Researcher: The target is anaerobic ribonucleoside-triphosphate reductase: MHILLDLVSKEIKMVVVIKRDGSNQPFDINKIVNAILSAQEKIGKSDFDQALQVSLQVQDKVIHDESITIPEMHEVVEYTLMENNLFPVAREYIAYRSHRDTLRGLGGQDA

The starting antibody Fv, numbered sequentially along each chain, is: VH: QVQLVQSGAEVKKPGASVKVSCKAFGYTFTNYIIHWVRQAPGQGLEWVGWIFPNDGNTNYAQKFQGRVTMTRDTSISTAYMELSRLRSDDTAVYYCARPGNSFNAIVIWGQGTMVTVSS VL: DIQMTQSPSSVSASVGDRVTIACRASESISFQVNWYQQRPGKAPQLLIYAARYLASGVPSRFSGSGSGTDFTLTINSLQPEDFATYYCQQNVNERSTFGGGTKLEIK

A model of the two together, with the target as the first chain:
Amino acid sequence: MHILLDLVSKEIKMVVVIKRDGSNQPFDINKIVNAILSAQEKIGKSDFDQALQVSLQVQDKVIHDESITIPEMHEVVEYTLMENNLFPVAREYIAYRSHRDTLRGLGGQDA
Amino acid sequence: QVQLVQSGAEVKKPGASVKVSCKAFGYTFTNYIIHWVRQAPGQGLEWVGWIFPNDGNTNYAQKFQGRVTMTRDTSISTAYMELSRLRSDDTAVYYCARPGNSFNAIVIWGQGTMVTVSS
Amino acid sequence: DIQMTQSPSSVSASVGDRVTIACRASESISFQVNWYQQRPGKAPQLLIYAARYLASGVPSRFSGSGSGTDFTLTINSLQPEDFATYYCQQNVNERSTFGGGTKLEIK
């Protein structure tokens, strides 16, 4: 299946991401792709095309007139991985985020 | 149709400032960042920075920090780039540009604004 | 900021040739490379995003590859309309840097 993105012809609201400190940034799909790649690497199954495909599905779910918080974004990623039957990857993704939540007093960074 | 239309050519003396405008059409202005990219005659592309019209947040290339100011007016869907303390090596075509929906890949380019700095 | 080194700075080739243009990042940028074509007197146009995916309407003779620090753009079966300058671009950490460009001249 050929992945050919129409980067312009469809108006899509570029969602605003609300960071932990309350500041805003535009949605950045690169961060999602990198987070999924990290989870794949931990199970020895790095697959860039799969990470990209899942990330594009996440983008489609979150592109709307509203903002989204970092925790809400993680929930969408986790759900999307499971929709694609990528349960081992989803488990690593969830485990990583649970670990980061435990360490949150140390100023951990969202991916 | 989605497009970016820039203000006309400028001729400036060293030490002056220039402000280039970029009016957006065919999309929701506050949904996308606007990049500014310049190109000196016969030279390559150089990223100047971006503005997010949603909240006015900016990010400038290190080289331009302290000399460039990017602003916007959401009521007229227009972004601005002001470059101060001009010198002859600031002579270039200045583009505003908008990314597509993914990867910060730049898809829509304005027509360019020639800024000439000469004494 | 991350430096992008592009080579060669120019290349002269015949219609039908295969041309390869390289781009190297000063540190790993994973897949975050885009490629642009700029024809004389025109604004740049996106060719390749995320190192290897074709933008809409780009002919299949164009392809991209690489990850980490080393990336290539390849044009198979060069056509006369491919006379242009080509740029790579990195966009890590919401910042951007372009390569110096490769001018492709058709013999």
């Amino acid at each position: 299946m050929h992945i050919l993105l129409d980067l312009v012809s469809k108006e899509i609201k570029m969602v605003v991401v609300i960071k932990r400190d309350g500041s805003n940034q535009p949605f950045d799909i690169n961060k999602i792709v990198n987070a999924i790649l990290s989870a794949q690497e931990k199970i020895g199954k790095s697959d860039f095309d799969q990470a990209l495909q899942v990330s594009l599905q996440v983008q489609d779910k979150v592109i709307h007139d509203e903002s989204i918080t970092i925790p809400e974004m993680h929930e969408v990623v986790e759900y999307t991985l499971m929709e694609n039957n990528l349960f081992p990857v989803a488990r690593e993704y969830i485990a990583y985020r649970s670990h980061r939540d435990t360490l949150r007093g140390l100023g951990g960074q969202d991916a | 149709q989605v497009q970016l239309v820039q203000s006309g050519a400028e001729v400036k003396k060293p030490g002056a400032s220039v402000k280039v405008s970029c009016k957006a059409f065919g999309y929701t202005f506050t949904n996308y960042i606007i990049h500014w990219v310049r190109q000196a005659p016969g030279q390559g592309l150089e990223w100047v920075g971006w503005i997010f019209p949603n909240d006015g947040n900016t990010n400038y290339a290190q080289k331009f920090q302290g000399r460039v100011t990017m602003t916007r007016d959401t009521s007229i869907s227009t972004a601005y780039m002001e470059l101060s303390r001009l010198r002859s090596d600031d002579t270039a075509v200045y583009y505003c540009a908008r990314p597509g929906n993914s990867f910060n890949a730049i898809v829509i380019w304005g027509q360019g604004t020639m800024v000439t700095v000469s004494s | 900021d991350i430096q992008m080194t592009q080579s060669p700075s120019s290349v002269s080739a015949s219609v039908g040739d295969r041309v390869t243009i390289a781009c190297r990042a000063s540190e790993s940028i994973s897949f975050q490379v885009n490629w642009y074509q700029q024809r004389p007197g025109k604004a740049p146009q996106l060719l390749i995003y995320a190192a290897r995916y074709l933008a809409s309407g780009v002919p299949s003779r164009f392809s991209g590859s690489g990850s980490g620090t080393d990336f290539t753009l390849t044009i198979n079966s060069l056509q006369p309309e491919d006379f242009a300058t080509y740029y790579c671009q990195q966009n890590v950490n919401e910042r951007s840097t372009f390569g110096g460009g490769t001018k492709l001249e058709i013999k």

All structures and binding effects here are computed predictions, not measurements.

What does VH Y32W + VL F31L do?

Modeller: VH Tyr32 hydrogen-bonds to the target's Ile12 backbone and touches Met14, while VL Phe31 lies against target Asn30, Val33, Leu37 and Phe48. The pair ranks far lower than the start, which remains the reference. No reliable pose emerges to show which substitution is responsible.

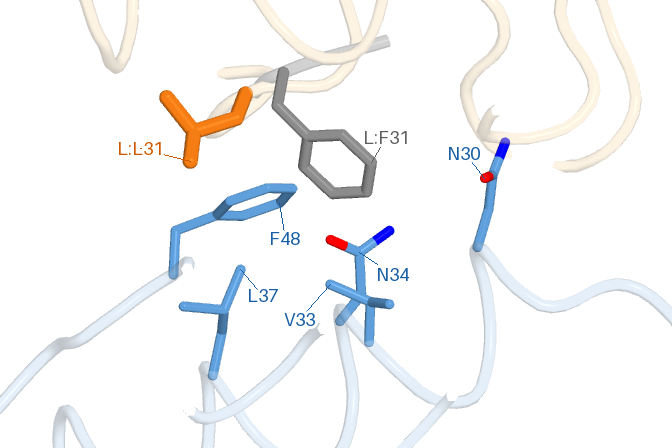
VL F31L near target Asn30, Val33, Leu37 and Phe48, with the old side chain gray, the new one orange and target residues blue. Dashes in these pictures mark polar contacts in a single prediction; the discussion ignores those that don't recur across predictions.

Researcher: And VH A105D + VL F31Y?

Modeller: VH Ala105 has no steady contact, and VL Phe31 covers that same helical patch. This step is predicted to improve binding and becomes the reference. Tyr31 keeps the ring's contacts and adds a hydrogen bond to target Asn30, while Asp105 makes no steady contact. The pose shifts, giving VH Ser102 a backbone bond with target Ile29 but shedding some packing on target Leu5 and Val8. The hydroxyl plausibly helps, though the two substitutions aren't separated.

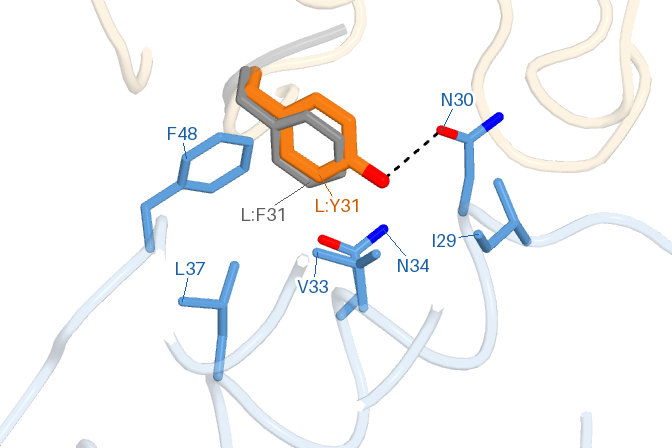
VL F31Y beside target Asn30, Val33, Leu37 and Phe48.

Researcher: What about VH F103Y?

Modeller: Phe103 nestles against target Val8, Ile29 and Leu52, its backbone bonding to Asn30. The modelled interaction gets much weaker. Tyrosine touches target Ile29 and Leu56 in a shifted pose, and CDR-H2 loses contacts. This hydrophobic site probably accommodates a hydroxyl poorly.

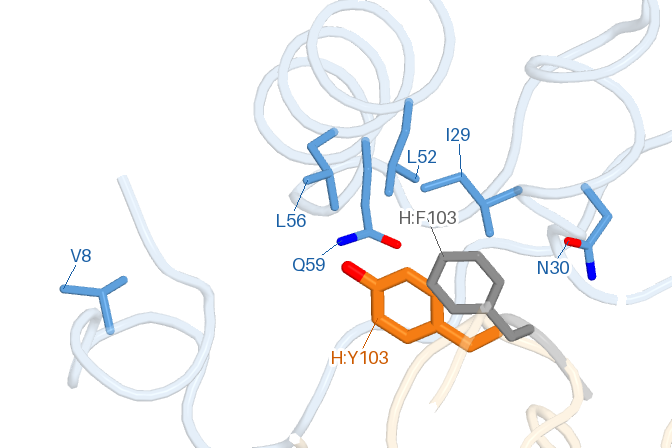
VH F103Y among target Val8, Ile29, Leu52 and Leu56.

Researcher: How does VH S102N fare?

Modeller: Ser102 touches target Met14, Phe27 and Ile29, and hydrogen-bonds to Gln59 and the Ile29 backbone. Asparagine comes out far behind in the prediction. It retains only the Gln59 bond, and VL Tyr31 loses target Asn30. The larger amide may fit awkwardly.

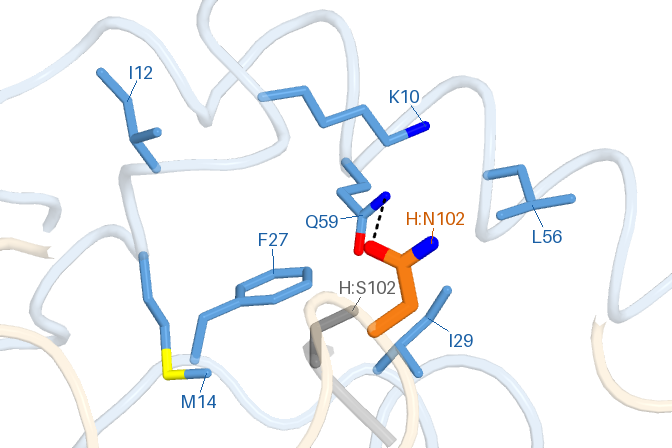
VH S102N with target Met14, Phe27, Ile29 and Gln59.

Researcher: And VH I33V + F103H?

Modeller: Ile33 rests on target Pro26, and Phe103 occupies its hydrophobic site. The calculation strongly disfavors the pair and gives no dependable pose. Polar histidine may suit that site badly, but trimming Ile33 could also cost packing.

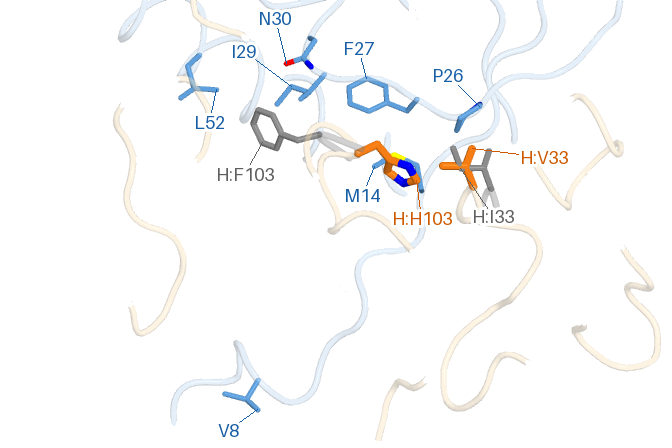
VH I33V + F103H with target Val8, Pro26, Ile29 and Leu52.

Researcher: What happens with VH S102G + VL Y31D?

Modeller: VH Ser102 bonds to target Ile29 and Gln59, and VL Tyr31 to target Asn30 beside the hydrophobic patch. This ranks far lower, with no trustworthy pose. Glycine may loosen the loop, while aspartate would replace a packing ring with a charge.

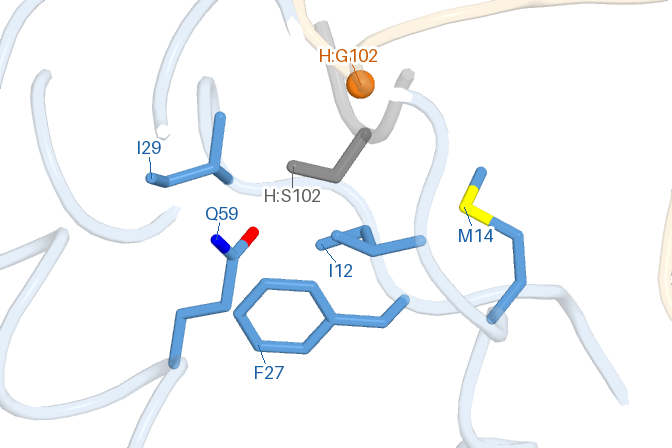
VH S102G, laid onto the reference pose, near target Phe27, Ile29 and Gln59.

Researcher: And VH F52Q + VL E94T?

Modeller: VH Phe52 covers target Val16, Asn24, Gln25 and Pro26. VL Glu94 forms a salt bridge with target Lys31, close to the like-charged Asp28. The pair is predicted to impair binding. Gln52 touches target Met14 and Pro26, and Thr94 touches target Asp28. Losing the ring and the bridge probably outweighs the contacts CDR-H1 gains.

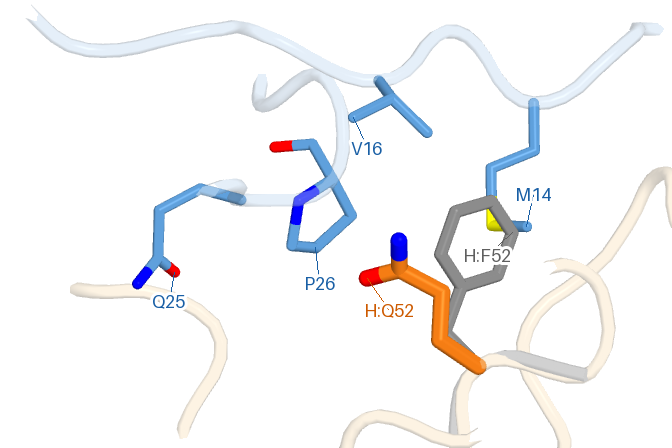
VH F52Q near target Met14, Val16, Gln25 and Pro26, with the old binder laid onto the new pose.

Researcher: What of VH D55Y + VL Y53K?

Modeller: VH Asp55 bonds to the target's Asn24 backbone, and VL Tyr53 lies against target Leu5, Phe48 and Leu52. The variant falls far behind in the prediction and cannot be placed confidently. Lysine may replace the ring poorly, or the new tyrosine may crowd CDR-H2.

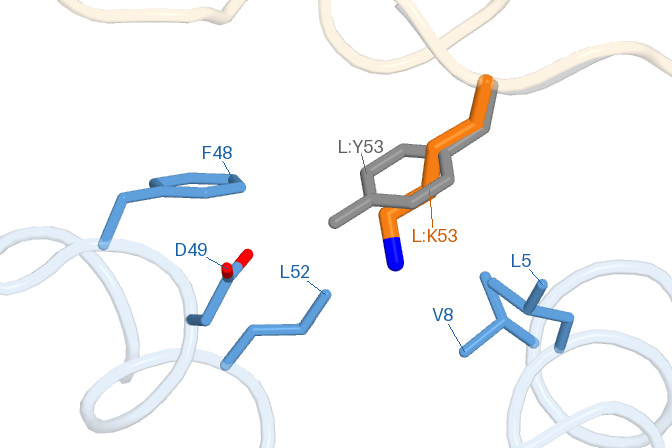
VL Y53K, laid onto the reference pose, near target Leu5, Phe48 and Leu52.

Researcher: How about VH V107G + VL Y49T?

Modeller: VH Val107 has no steady contact in the reference, and the framework residue VL Tyr49 touches target Val8. The calculation favors this step, making it the reference. Neither new residue steadily meets the target, but VH Asn31 gains a bond to the target's Met14 backbone, while VL Ser30 loses one to target Asn34. Less bulk may let the Fv settle differently, though direct contacts don't explain the gain.

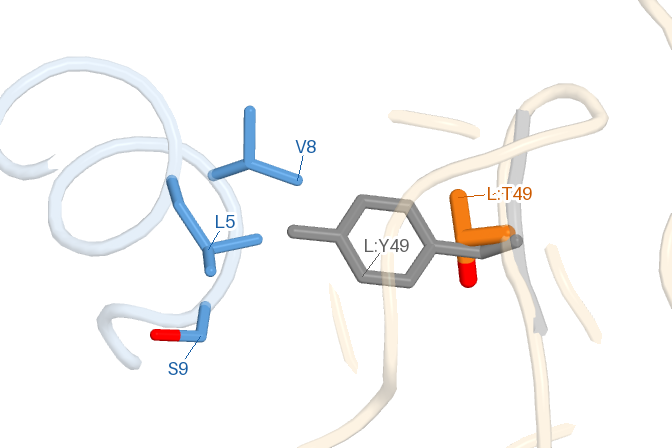
VL Y49T near target Leu5, Val8 and Ser9.

Researcher: And VL R52S?

Modeller: Arg52 leans on target Phe48. The ranking is about the same, so the reference keeps arginine. Serine has no lasting contact, suggesting that this packing contributes little.

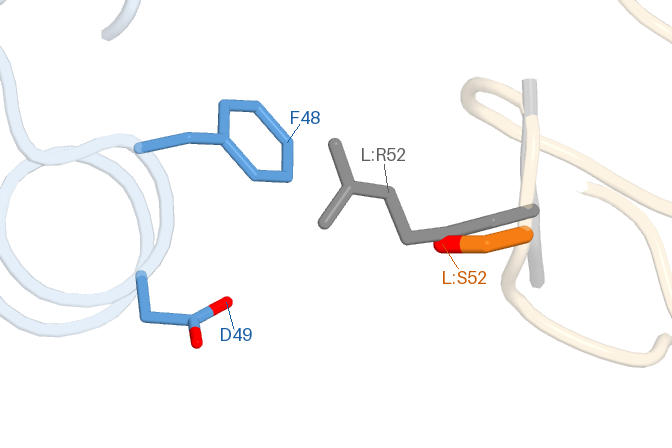
VL R52S beside target Phe48 and Asp49.

Researcher: What does VL Y53Q + N91F do?

Modeller: Tyr53 touches target Leu5, Val8, Phe48 and Leu52 and bonds to Asp49, while Asn91 grazes target Asn30. The modelled interaction weakens greatly, leaving no reliable pose. Lost aromatic packing or added bulk at 91 could be responsible.

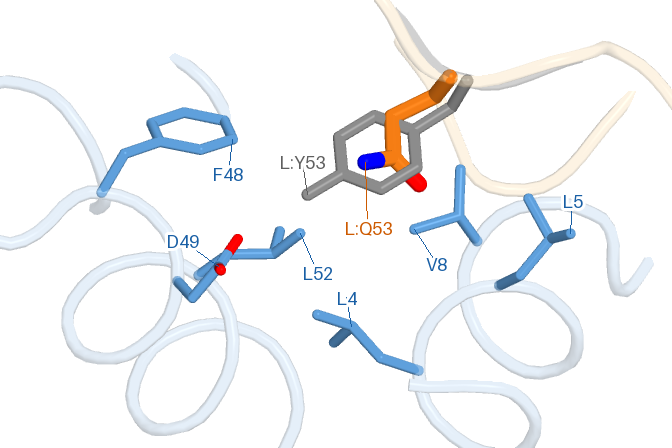
VL Y53Q, laid onto the reference pose, near target Leu5, Phe48, Asp49 and Leu52.

Researcher: What about VH S102N on this reference?

Modeller: Ser102 still contacts target Met14, Phe27, Ile29 and Gln59. Asparagine again ranks lower, though less severely. Both hydrogen bonds survive, but packing against Met14 and Ile29 goes, as does VH Asn31's bond to Met14. Fit seems to matter beyond hydrogen bonding.

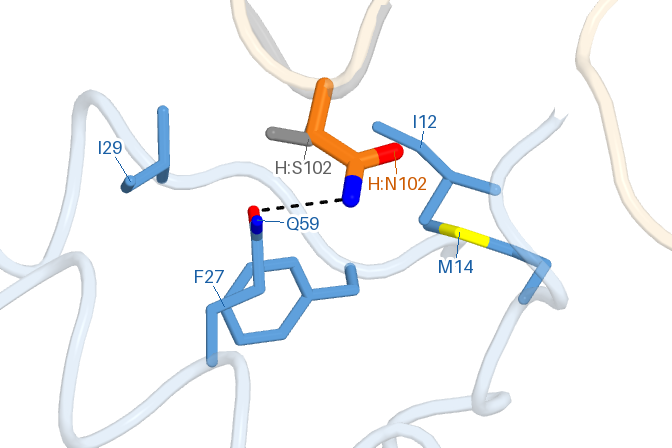
VH S102N among target Ile12, Met14, Phe27, Ile29 and Gln59.

Researcher: And VH N101F?

Modeller: Asn101 only brushes target Val8. Phenylalanine is predicted to impair binding severely, and no dependable pose results. So slight a contact doesn't explain this, but the ring might disturb the shape of CDR-H3.

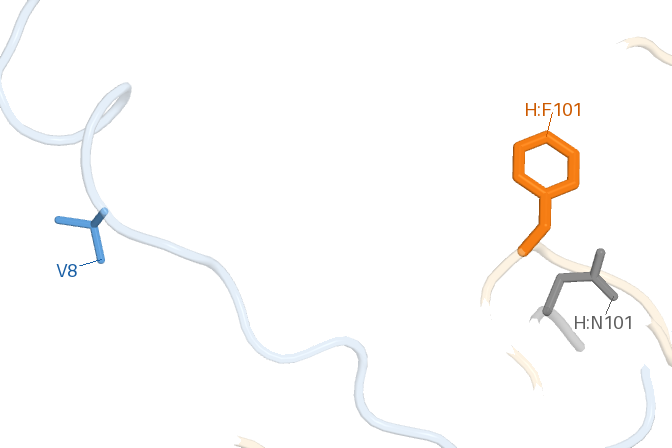
VH N101F beside target Val8.

Researcher: How does VH D55N fare?

Modeller: Asp55 hydrogen-bonds to the target's Asn24 backbone. Asparagine comes out ahead in the prediction and joins the reference. It keeps that bond, while VH Phe52 and Asn54 lose touch with target Val16. The contacts don't explain the gain, although a neutral amide may be easier to desolvate.

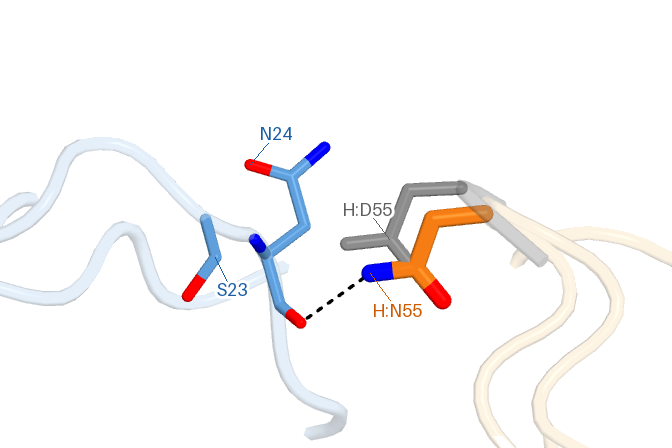
VH D55N beside target Ser23 and Asn24.

Researcher: And VH N31D + R98K?

Modeller: Asn31 touches target Met14 and bonds to its backbone, while Arg98 forms a salt bridge with target Glu11. The pair ranks far lower, without a credible pose. Aspartate lacks the amide's hydrogen-bond donor, and lysine lacks arginine's reach, so either might matter.

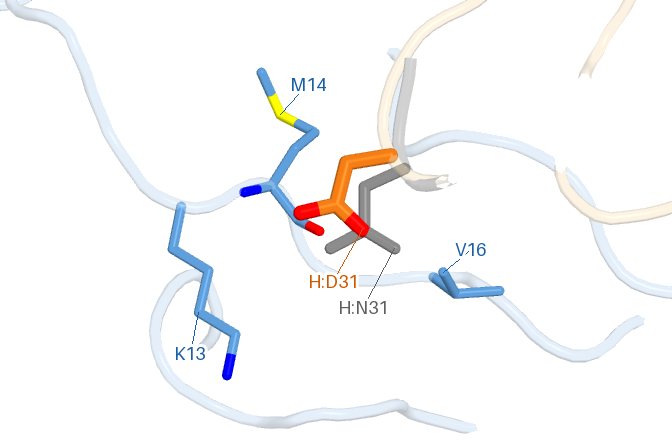
VH N31D, laid onto the reference pose, near target Lys13, Met14 and Val16.

Researcher: What of VH S102K + VL S56T?

Modeller: VH Ser102 holds its bonds to target Ile29 and Gln59, whereas VL Ser56 has no steady contact. This is heavily disfavored by the calculation. Lys102 merely skims those two residues, and Thr56 remains unengaged. A long, charged side chain in a tight site is the likelier cause, though it isn't isolated.

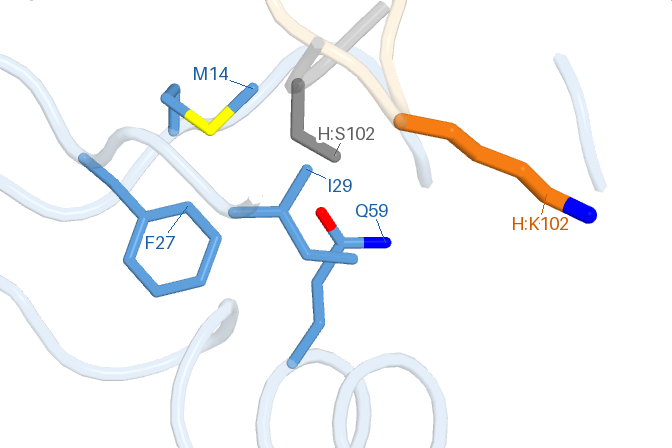
VH S102K with target Met14, Phe27, Ile29 and Gln59.

Researcher: And VL Y53E + E94S?

Modeller: Tyr53 covers target Leu5, Phe48 and Leu52 and bonds to Asp49, while Glu94 pairs with target Lys31. The modelled interaction becomes far weaker, with no reliable placement. Glutamate may repel target Asp49, and serine cannot form the salt bridge.

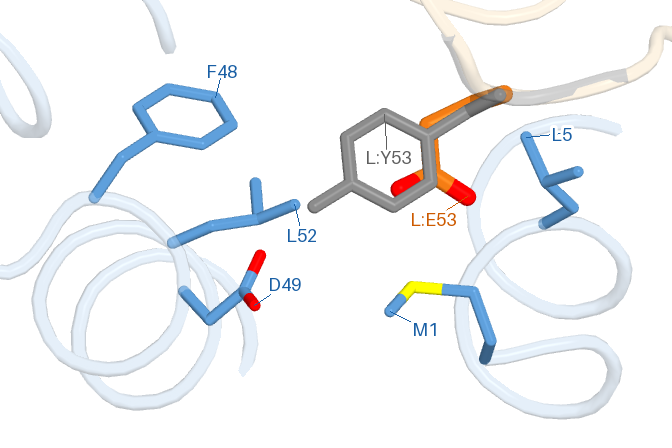
VL Y53E, laid onto the reference pose, near target Leu5, Phe48, Asp49 and Leu52.

Researcher: How about VH S102Q + VL Y31F?

Modeller: VH Ser102 sits against target Met14, Phe27 and Ile29, and VL Tyr31 bonds to target Asn30. The pair ranks lower. Gln102 keeps serine's hydrogen bonds and reaches target Ile12 but loses Met14. Phe31 keeps the packing without the Asn30 bond. Either loss could contribute.

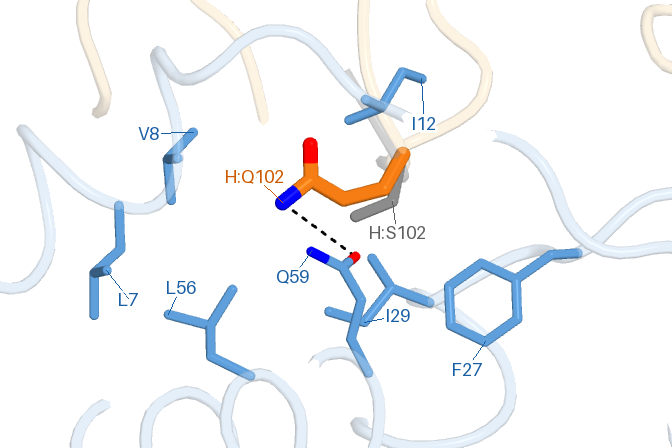
VH S102Q among target Ile12, Phe27, Ile29 and Gln59.

Researcher: Which design ranks highest overall?

Modeller: The one carrying VH D55N + A105D + V107G and VL F31Y + Y49T, which ranks far above the start and has a confidently predicted interface: VH: QVQLVQSGAEVKKPGASVKVSCKAFGYTFTNYIIHWVRQAPGQGLEWVGWIFPNNGNTNYAQKFQGRVTMTRDTSISTAYMELSRLRSDDTAVYYCARPGNSFNDIGIWGQGTMVTVSS VL: DIQMTQSPSSVSASVGDRVTIACRASESISYQVNWYQQRPGKAPQLLITAARYLASGVPSRFSGSGSGTDFTLTINSLQPEDFATYYCQQNVNERSTFGGGTKLEIK

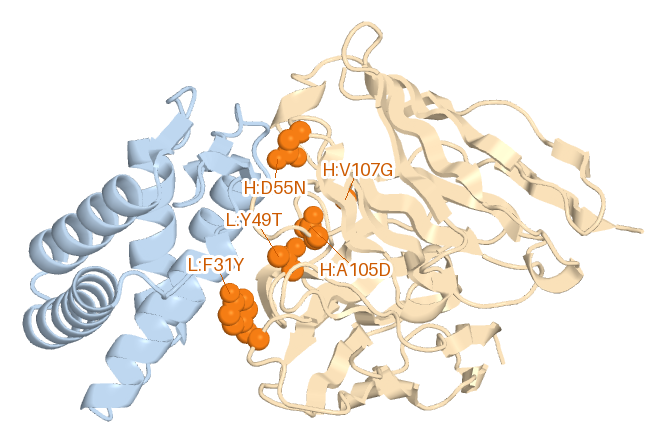
The whole final complex, with the target pale blue, the binder pale orange and side chains that differ from the start as orange spheres.

Researcher: What does this target want from a binder?

Modeller: In CDR-H3, the predictions favor a small serine at VH 102, bonding to target Ile29 and Gln59, and a nonpolar phenylalanine at VH 103 against target Ile29 and Leu52. They also prefer a neutral amide at VH 55, beside target Asn24.

Paired substitutions suggest, less directly, tyrosines at VL 31 and 53, which combine packing around target Phe48 with bonds to Asn30 and Asp49. They likewise support keeping VH Ile33 and Phe52 over target Pro26, VH Asn31, Tyr32 and Arg98 along the target loop from Glu11 to Met14, and VL Glu94 opposite target Lys31. Smaller residues at VH 107 and VL 49 are favored together, and VL Arg52 appears dispensable.

The calculation disfavors extra bulk at VH 101 or 102, added polarity at VH 103, and every tested pair that removes the ring at VL 31 or 53.